# Reading a nanobody interface on a RelE/ParE family toxin

A tyrosine on a strand of the target offers a binder both an aromatic ring to lean on and a hydroxyl for hydrogen bonding. Around it lie hydrophobic side chains and helices bearing acidic residues. The target is a type II toxin-antitoxin system toxin of the RelE/ParE family, from Actinomycetes, possibly just one domain of it. Nothing here is measured: all structures and binding effects come from computation.

Target sequence: MTERARIHRQWRWWSAPKTGRRIAREEFEALPLHGRAALAEAIHRWTKGQALPHEVKALADSGGLFELRVQVGHDPFRAVFFKDTTVHSVCVLAVYMNQQKLPKADKDLAIRRMRQWKGAGR

Starting nanobody: QVQLVESGGGLVQAGGSLRLSCAVSGRTSNIAKLGWFRQAPGKEREFVAGIIVSSGTTYVADSAKGRFTISRDNAKNSVYLQMDSLKPEDTALYYCAASQRYNLLRSFGPSDFDYWGQGTQVTVSS

Predicted complex (target, then binder):
């Protein structure tokens, strides 16, 4: 078998442009423990290039956003991110889902945060 | 689904105090923030006080600052609004609200909340 190529990515949290606060990290840390723990494991897998099947999906019509997806019992959670560089992945949103699709308002927020990050040269 | 039931409203003289309670039931483990809102006749629903569940951080509207205190009892799944130094302009229907959305945690507009109680009337006489 071909040796799997080493993948090393760094996970970064979106920061508000004016304050530098890691708002996405605060939102992630506010999640219930079971969702936060499952997402943390999925984030770790992503950074090692070992994401599970169906764990990562492109967010349609977003200009480059992806969802990192976990389920804990009946509770779905998402981390929405983009690939800023080949090394850096930037999380713009962490959510608990009580419906099938990411709400339009959350998608729009994620897109806005991605554009703000790219515009600030971060 | 989350249910919210307010209680503790009533008639009180100006300068008096009331403590509103909100019993929270249903799928309560995934609540990101809780808040109190009020609506006087002919006015729009307005924010009064809120609490972020994970941190316990509270916010109080300028009109109520120094007079109203929000608190939460995790064990009882209840949220409270202690209202002191009541004024006639505090007369309104008071609503408890909950959000399961973990983005924009510091945003306390009516559109930021998913679940609402039926309200409890507070009437402050002069």
């Amino acid at each position: 078998m071909t040796e799997r190529a080493r993948i090393h990515r760094q996970w970064r949290w979106w920061s508000a442009p004016k304050t530098g606060r890691r708002i996405a990290r605060e939102e992630f840390e506010a999640l219930p423990l079971h969702g936060r723990a499952a997402l943390a494991e999925a984030i770790h897998r992503w950074t090692k290039g070992q994401a599970l099947p169906h764990e990562v999906k492109a967010l349609a019509d977003s200009g480059g956003l992806f969802e990192l997806r976990v389920q804990v019992g009946h509770d779905p959670f998402r981390a929405v991110f983009f690939k800023d560089t080949t090394v850096h992945s930037v999380c713009v949103l962490a959510v608990y889902m009580n419906q099938q699709k990411l709400p339009k308002a959350d998608k729009d927020l994620a897109i806005r945060r991605m554009r703000q990050w790219k515009g600030a040269g971060r | 689904q989350v249910q919210l039931v307010e209680s503790g409203g009533g008639l009180v003289q100006a300068g008096g105090s009331l403590r509103l309670s909100c019993a929270v039931s249903g799928r309560t483990s995934n609540i990101a923030k809780l808040g109190w809102f009020r609506q006087a006749p002919g006015k729009e629903r307005e924010f009064v006080a809120g609490i972020i569940v994970s941190s316990g951080t509270t916010y109080v509207a300028d009109s109520a600052k120094g007079r109203f205190t929000i608190s939460r009892d995790n064990a009882k799944n209840s949220v409270y609004l202690q209202m002191d130094s009541l004024k006639p302009e505090d007369t309104a229907l008071y609503y408890c609200a909950a959000s399961q959305r973990y983005n924009l945690l510091r945003s306390f507009g009516p559109s930021d909340f998913d679940y609402w109680g039926q309200g409890t009337q507070v009437t402050v006489s002069s």

Numbering is sequential along each chain, with no antibody scheme. That tyrosine is the target's Tyr96, initially touched by the binder's Asn30 in CDR1 and Gln100 and Tyr102 in CDR3. Every replacement is in the binder, and each variant is compared with the reference, the best design so far.

## CDR3 and its flanking loops

The first variant combines S54N, N103P and L104R. The binder's Ser54, in CDR2, rests on target Ala30; Asn103 touches target Leu93 and Leu109 and hydrogen-bonds to target Asp106; Leu104 meets target Leu109 and makes a backbone hydrogen bond to target Glu27. Predicted binding is much stronger, and this becomes the reference. Asn54 and Arg104 keep their predecessors' contacts, while Pro103 lies against Leu93 and Asp106. Proline may stiffen the loop in a useful shape, though no replacement can be credited alone.

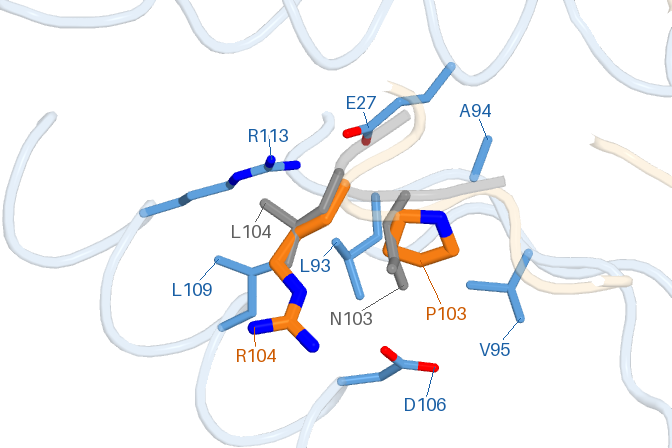
N103P and L104R near target Glu27, Leu93, Asp106 and Leu109, with old side chains gray, new ones orange and target residues blue. Each close-up shows one of several predicted models, with close polar atoms joined by dashes; a bond that most other predictions lack is treated as absent in the text.

Next come S29Y and R106Y. The binder's Ser29 grazes target Pro32, and its Arg106 forms a salt bridge with target Glu26 while sitting near the like-charged target Arg21. The pair makes predicted binding much weaker. Yet Tyr29 reaches target His34 and Asp75, hydrogen-bonding to the latter, and Tyr106 hydrogen-bonds to Glu26. The salt bridge is gone, but the contacts do not readily explain so large a loss.

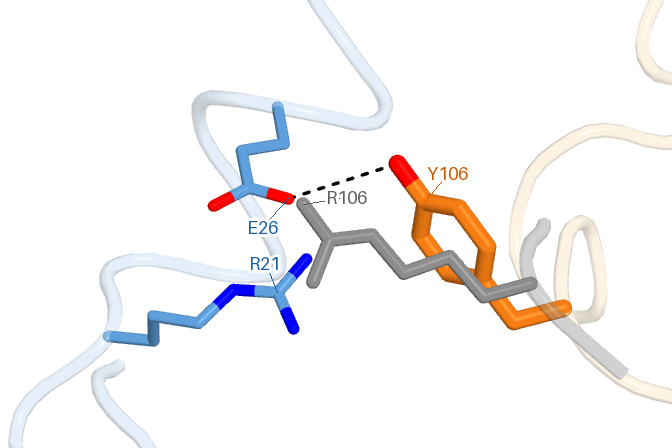
R106Y beside target Arg21 and Glu26.

P103M and L105N alter the binder's proline on target Leu93 and Asp106, and its Leu105, which now lies on target Ala30. Predicted binding falls sharply, and no reliable binding arrangement emerges. Methionine may loosen the loop, while asparagine brings a polar group to a nonpolar contact.

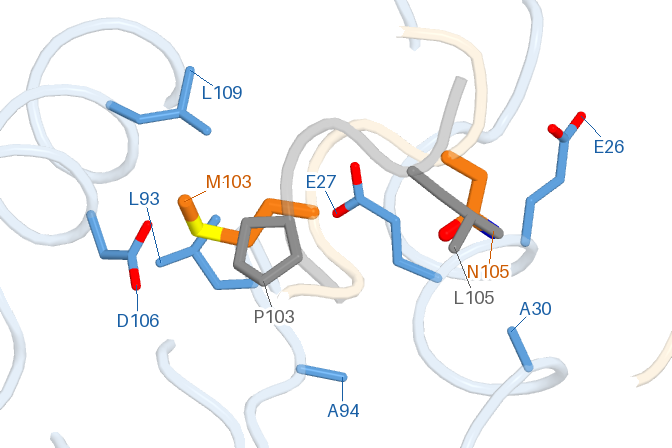
P103M and L105N overlaid on the reference pose, near target Glu27, Ala30 and Leu93.

The combination N54S, R104H and R106K changes the binder residues facing target Ala30, Glu27 and Leu109, and Glu26 and Arg21, respectively. Here predicted binding is weaker. All three keep those contacts, and binder Pro103 trades target Asp106 for Val95. Binder Asn30 loses its hydrogen bond to target Tyr96, so small shifts elsewhere may be responsible.

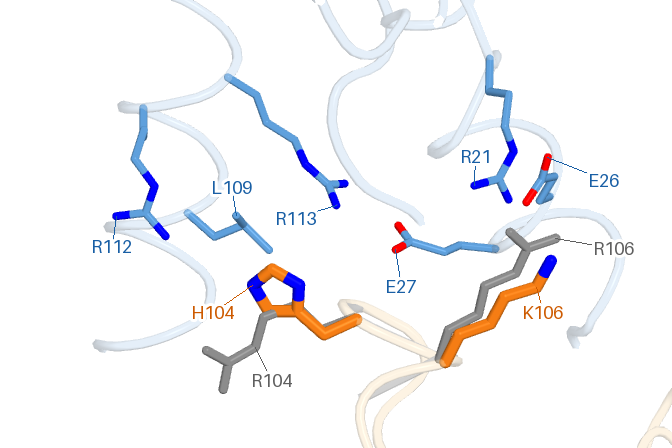
R104H and R106K near target Arg21, Glu26, Glu27 and Leu109.

Q100S, P103T and R106G replace a glutamine that touches target Tyr96 and hydrogen-bonds to target Asn98, the proline on target Leu93, and the arginine paired with target Glu26. Much weaker binding is predicted, with no dependable placement on the toxin. Shorter side chains and a more flexible backbone could both contribute.

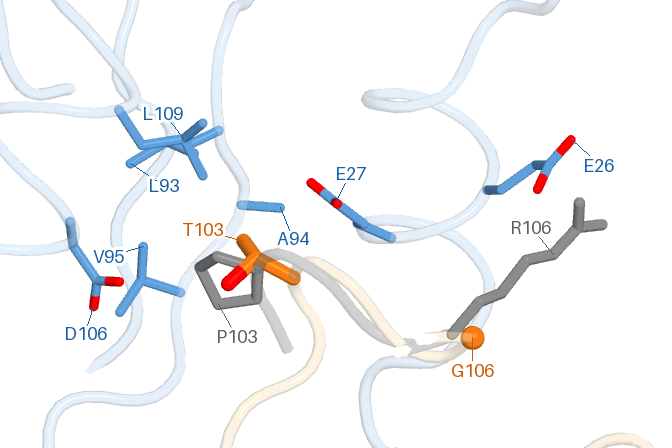
P103T and R106G overlaid on the reference pose, near target Glu26, Leu93 and Asp106.

## The CDR3 ring and neighboring contacts

The binder's Tyr102 nestles among target Ala30, Leu31, Pro32 and Tyr96, while its Arg104 contacts target Glu27 and Leu109. With Y102S and R104D, predicted binding is far weaker. The nanobody sits differently, Ser102 only brushing Pro32 and Asp104 holding no lasting contact. Serine probably cannot fill the ring's space, and aspartate may be repelled by this acidic region.

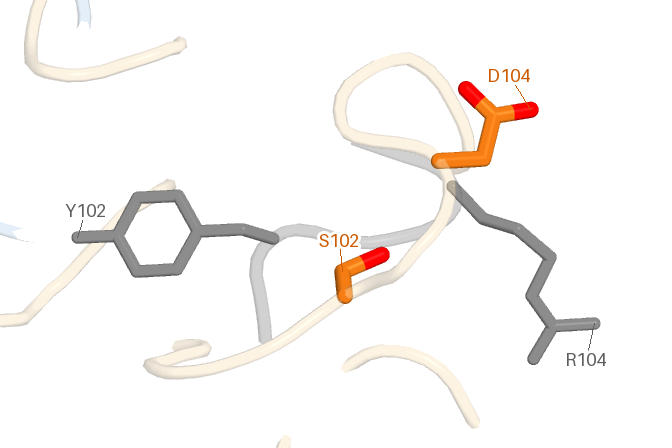
Y102S and R104D, with the reference overlaid on the variant's pose and no target residue close enough to draw.

N54L and L105R change two binder residues that both touch target Ala30. Predicted binding weakens greatly, and the complex has no trustworthy geometry. A long, charged arginine may fit poorly against alanine, and leucine gives up asparagine's ability to hydrogen-bond.

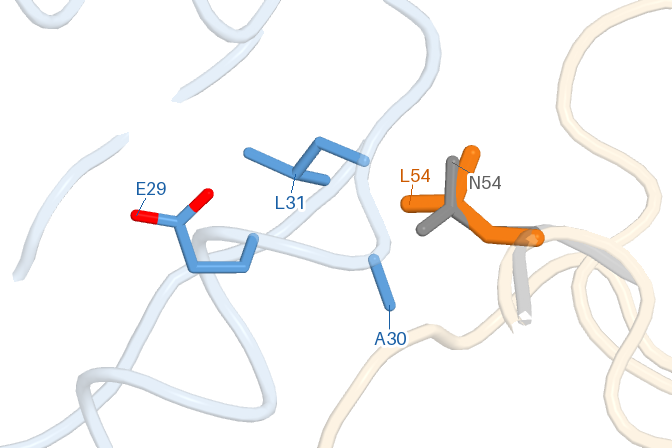
N54L overlaid on the reference pose, beside target Glu29, Ala30 and Leu31.

Another variant carries S29N, L105Y and R106Q, at positions that graze target Pro32, cover target Ala30 and pair with target Glu26. The result is far weaker predicted binding. Its docking is uncertain, so we can only suspect crowding by the ring at 105 or the loss of charge at 106.

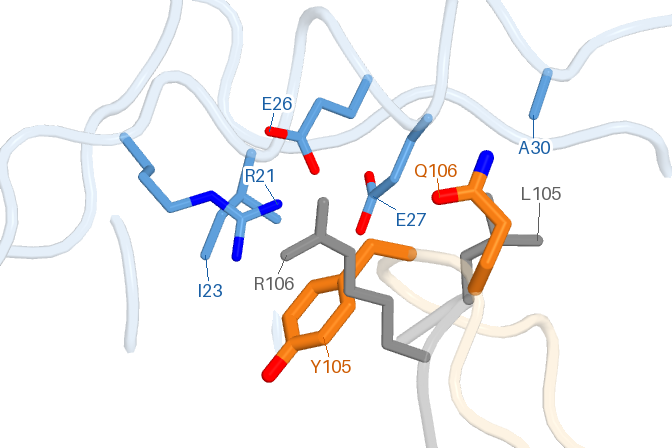
L105Y and R106Q near target Arg21, Glu26, Glu27 and Ala30.

N30M accompanies L105R. The binder's Asn30 leans on target Tyr96 and hydrogen-bonds to it and to target Asp75; its Leu105 touches target Ala30. Binding is predicted to be much weaker, without a credible docked structure. Arginine at 105 is again a suspect, although methionine's share is unknown.

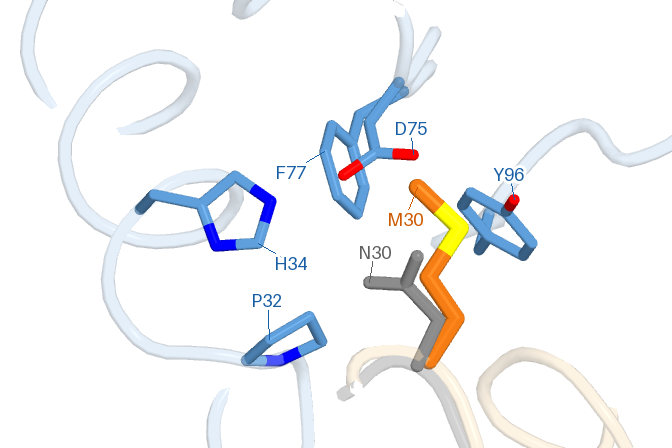
N30M overlaid on the reference pose, near target His34, Asp75 and Tyr96.

S29N and Y102W pair a change at the light contact with target Pro32 with a change to the ring between target Ala30 and Tyr96. Predicted binding drops steeply, and the nanobody's position is unresolved. Tryptophan's double ring may be too large for the space.

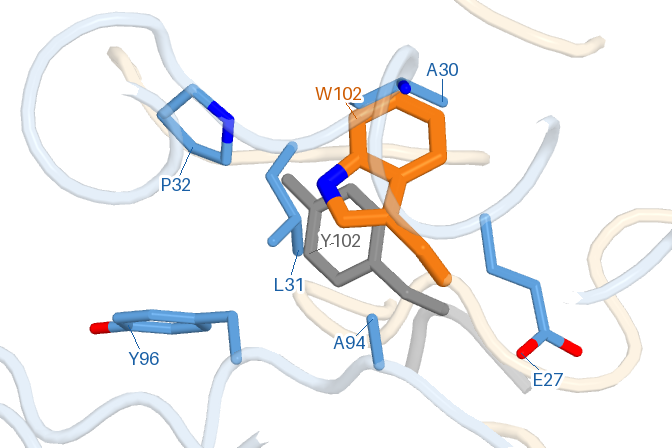
Y102W among target Ala30, Leu31, Pro32 and Tyr96.

Y102W also appears with R104K and L105V, covering the ring's site, the contact with target Glu27 and Leu109, and the contact with target Ala30. This gives much weaker predicted binding and no convincing pose. Crowding by tryptophan would fit both variants containing it, though neither tests it alone.

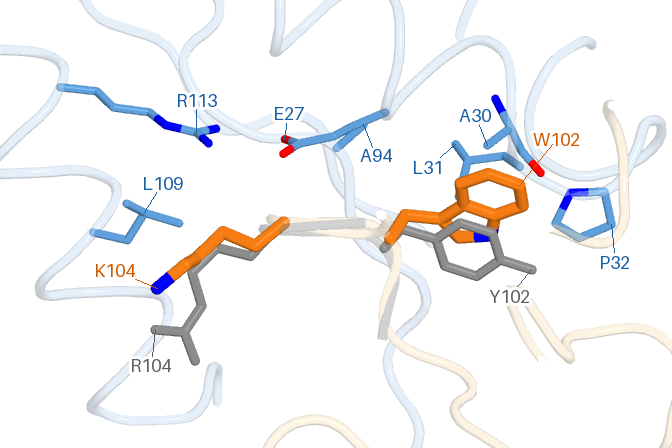
Y102W and R104K overlaid on the reference pose, near target Glu27, Ala30, Pro32 and Leu109.

S29L, Y102F and R104H alter the binder residues at target Pro32, in the ring's site, and at target Glu27 and Leu109. Predicted binding is far weaker. Nevertheless Phe102 and His104 preserve the old contacts, Leu29 reaches target His34, and binder Pro103 adds target Val95. The missing hydroxyl or positive charge might matter, but the contacts leave the loss unexplained.

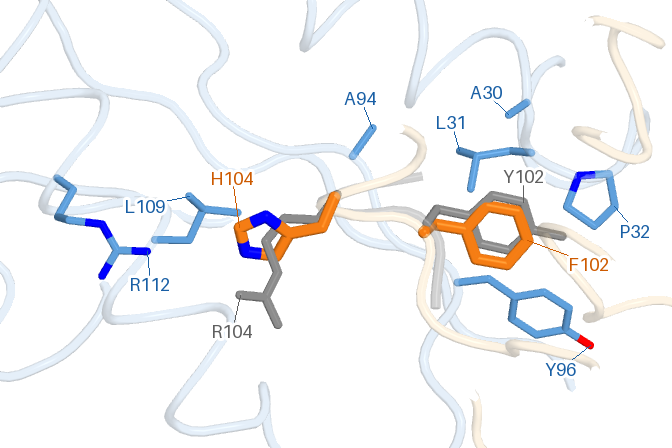
Y102F and R104H near target Ala30, Pro32, Tyr96 and Leu109.

## CDR1 and the strand surface

R27N replaces the binder arginine that forms a salt bridge with target Asp75, and N54L replaces the asparagine on target Ala30. Together they weaken predicted binding severely, leaving no well-defined complex. Losing the charge pair is a plausible cause, as is Leu54, now present in two poorly ranked variants.

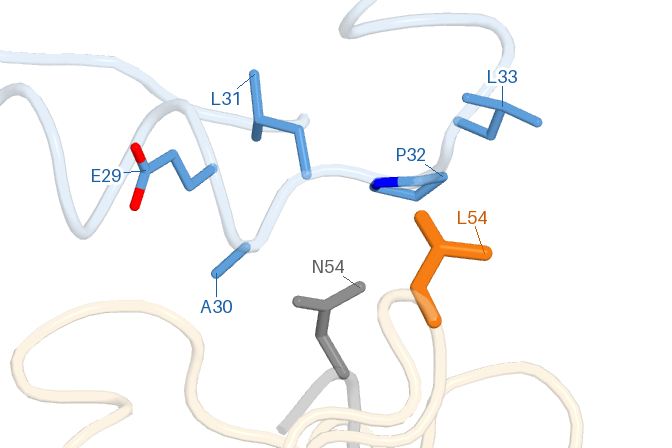
N54L beside target Glu29, Ala30 and Leu31.

Now consider S29Y, N30L and D112E. The binder's Ser29 skims target Pro32, Asn30 hydrogen-bonds to target Asp75 and Tyr96, and Asp112 has no stable contact. Predicted binding is stronger, so all three are carried forward in a new reference. Tyr29 lies against target His34 and hydrogen-bonds to Asp75, Leu30 rests on Tyr96, and Glu112 stays uninvolved. Binder Pro103 gains target Val95, while Gln100 loses its bond to target Asn98. Tyrosine may take over the polar role at Asp75 while leucine supplies a nonpolar face, a pairing absent from the earlier S29Y variant.

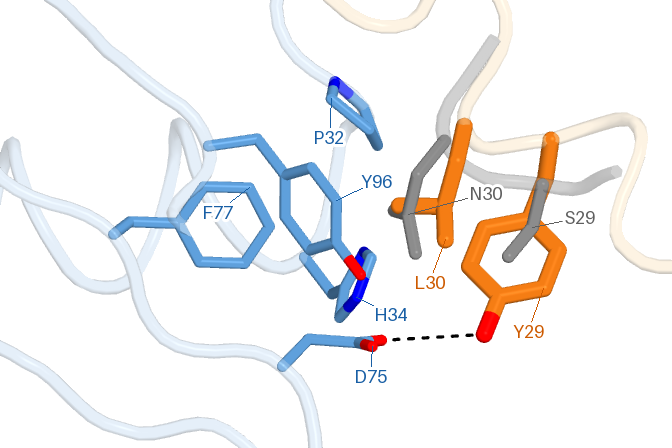
S29Y and N30L near target His34, Asp75 and Tyr96.

Y102L and P103L replace the ring beside target Tyr96 and the proline on target Leu93, Val95 and Asp106. Predicted binding becomes much weaker, with no reliable fit. Hydrophobicity alone seems insufficient: leucine has neither a flat ring nor proline's backbone constraint.

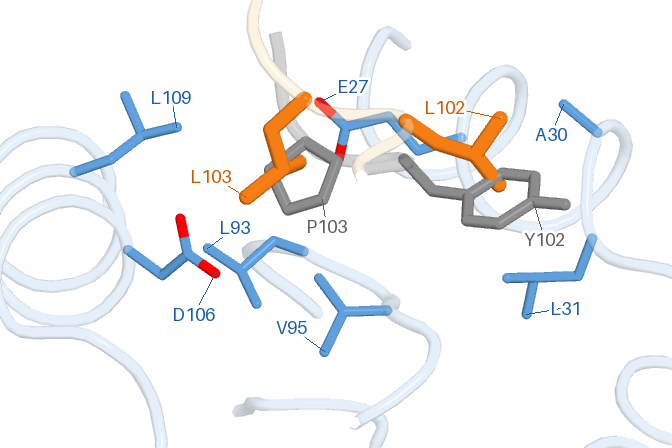
Y102L and P103L near target Ala30, Leu31, Leu93 and Val95.

Y29R, L30F and D114F change the binder's tyrosine at target His34 and Asp75, its leucine on target Tyr96, and an aspartate that just reaches target Asn98. A large loss of predicted binding follows, and the placement is uncertain. Arginine could in principle pair with Asp75, but it or the added rings may disturb the local fit.

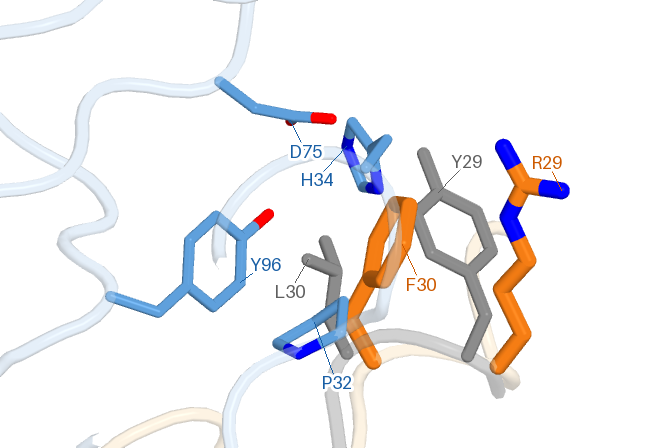
Y29R and L30F near target Pro32, His34, Asp75 and Tyr96.

## The helical edge

Y29S, R104L and R106Y come together. In this reference, binder Tyr29 contacts target His34 and Asp75, Arg104 has added a salt bridge to target Asp106, and Arg106 presses against target Arg21 without its Glu26 bridge. Predicted binding is essentially unchanged, and the reference stays. Ser29 only skims target Pro32, Leu104 keeps target Glu27 and Leu109, and binder Arg101 picks up Asp106. Binder Pro103 loses target Val95, while Tyr106 lies on target Ile23 and Glu26, hydrogen-bonding to the latter. Gains and losses may cancel.

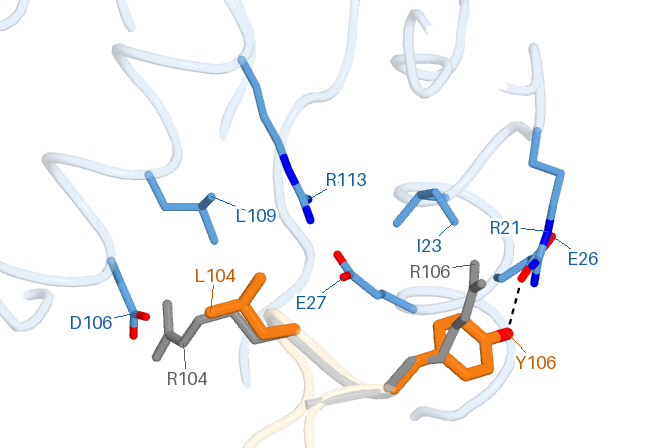
R104L and R106Y near target Ile23, Glu26, Asp106 and Leu109.

S55T and R106Y replace a binder serine with no persistent contact and the arginine against target Arg21. The prediction is stronger binding, and both are kept. Thr55 makes no lasting contact either, while Tyr106 covers target Ile23 and Glu26 and hydrogen-bonds to Glu26. Trading charge repulsion for packing is the likelier explanation, though it is not isolated. The earlier R106Y variant gave up a salt bridge and gained no Ile23 contact, which may explain the contrast.

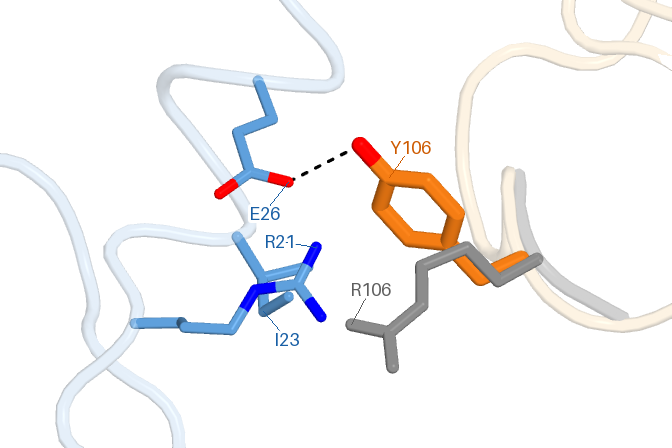
R106Y beside target Arg21, Ile23 and Glu26.

## What the target asks of a binder

This last variant is the overall best, with a confidently modelled interface and far stronger predicted binding than the start.

Final nanobody: QVQLVESGGGLVQAGGSLRLSCAVSGRTYLIAKLGWFRQAPGKEREFVAGIIVNTGTTYVADSAKGRFTISRDNAKNSVYLQMDSLKPEDTALYYCAASQRYPRLYSFGPSEFDYWGQGTQVTVSS

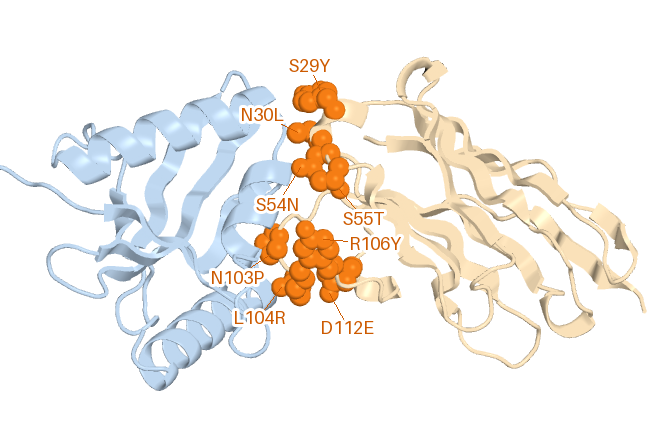
The final complex, with the target pale blue, the binder pale orange and side chains that differ from the start as orange spheres.

The predictions favor a CDR3 core with Tyr102 among target Ala30, Leu31, Pro32 and Tyr96, rigid Pro103 on target Leu93 and Val95, and nonpolar Leu105 over target Glu27 and Ala30. Binder position 104 supplies a backbone bond to Glu27 and packing on target Leu109; arginine adds a salt bridge to target Asp106, though leucine appears tolerable. At binder position 106, a neutral ring with a hydroxyl suits target Ile23 and Glu26 in the final setting.

Around this core, they favor binder Arg27 and Tyr29 as partners for target Asp75, Leu30 and Gln100 against target Tyr96, and polar Asn54, which in the final design hydrogen-bonds to the backbone of target Glu29.

They disfavor resizing the ring at 102, replacing Pro103 or Leu105, and placing an acid at 104 or leucine at 54. Each of these warnings rests on combined replacements, and S29Y and R106Y show how much a residue's predicted value can depend on the rest of the binder.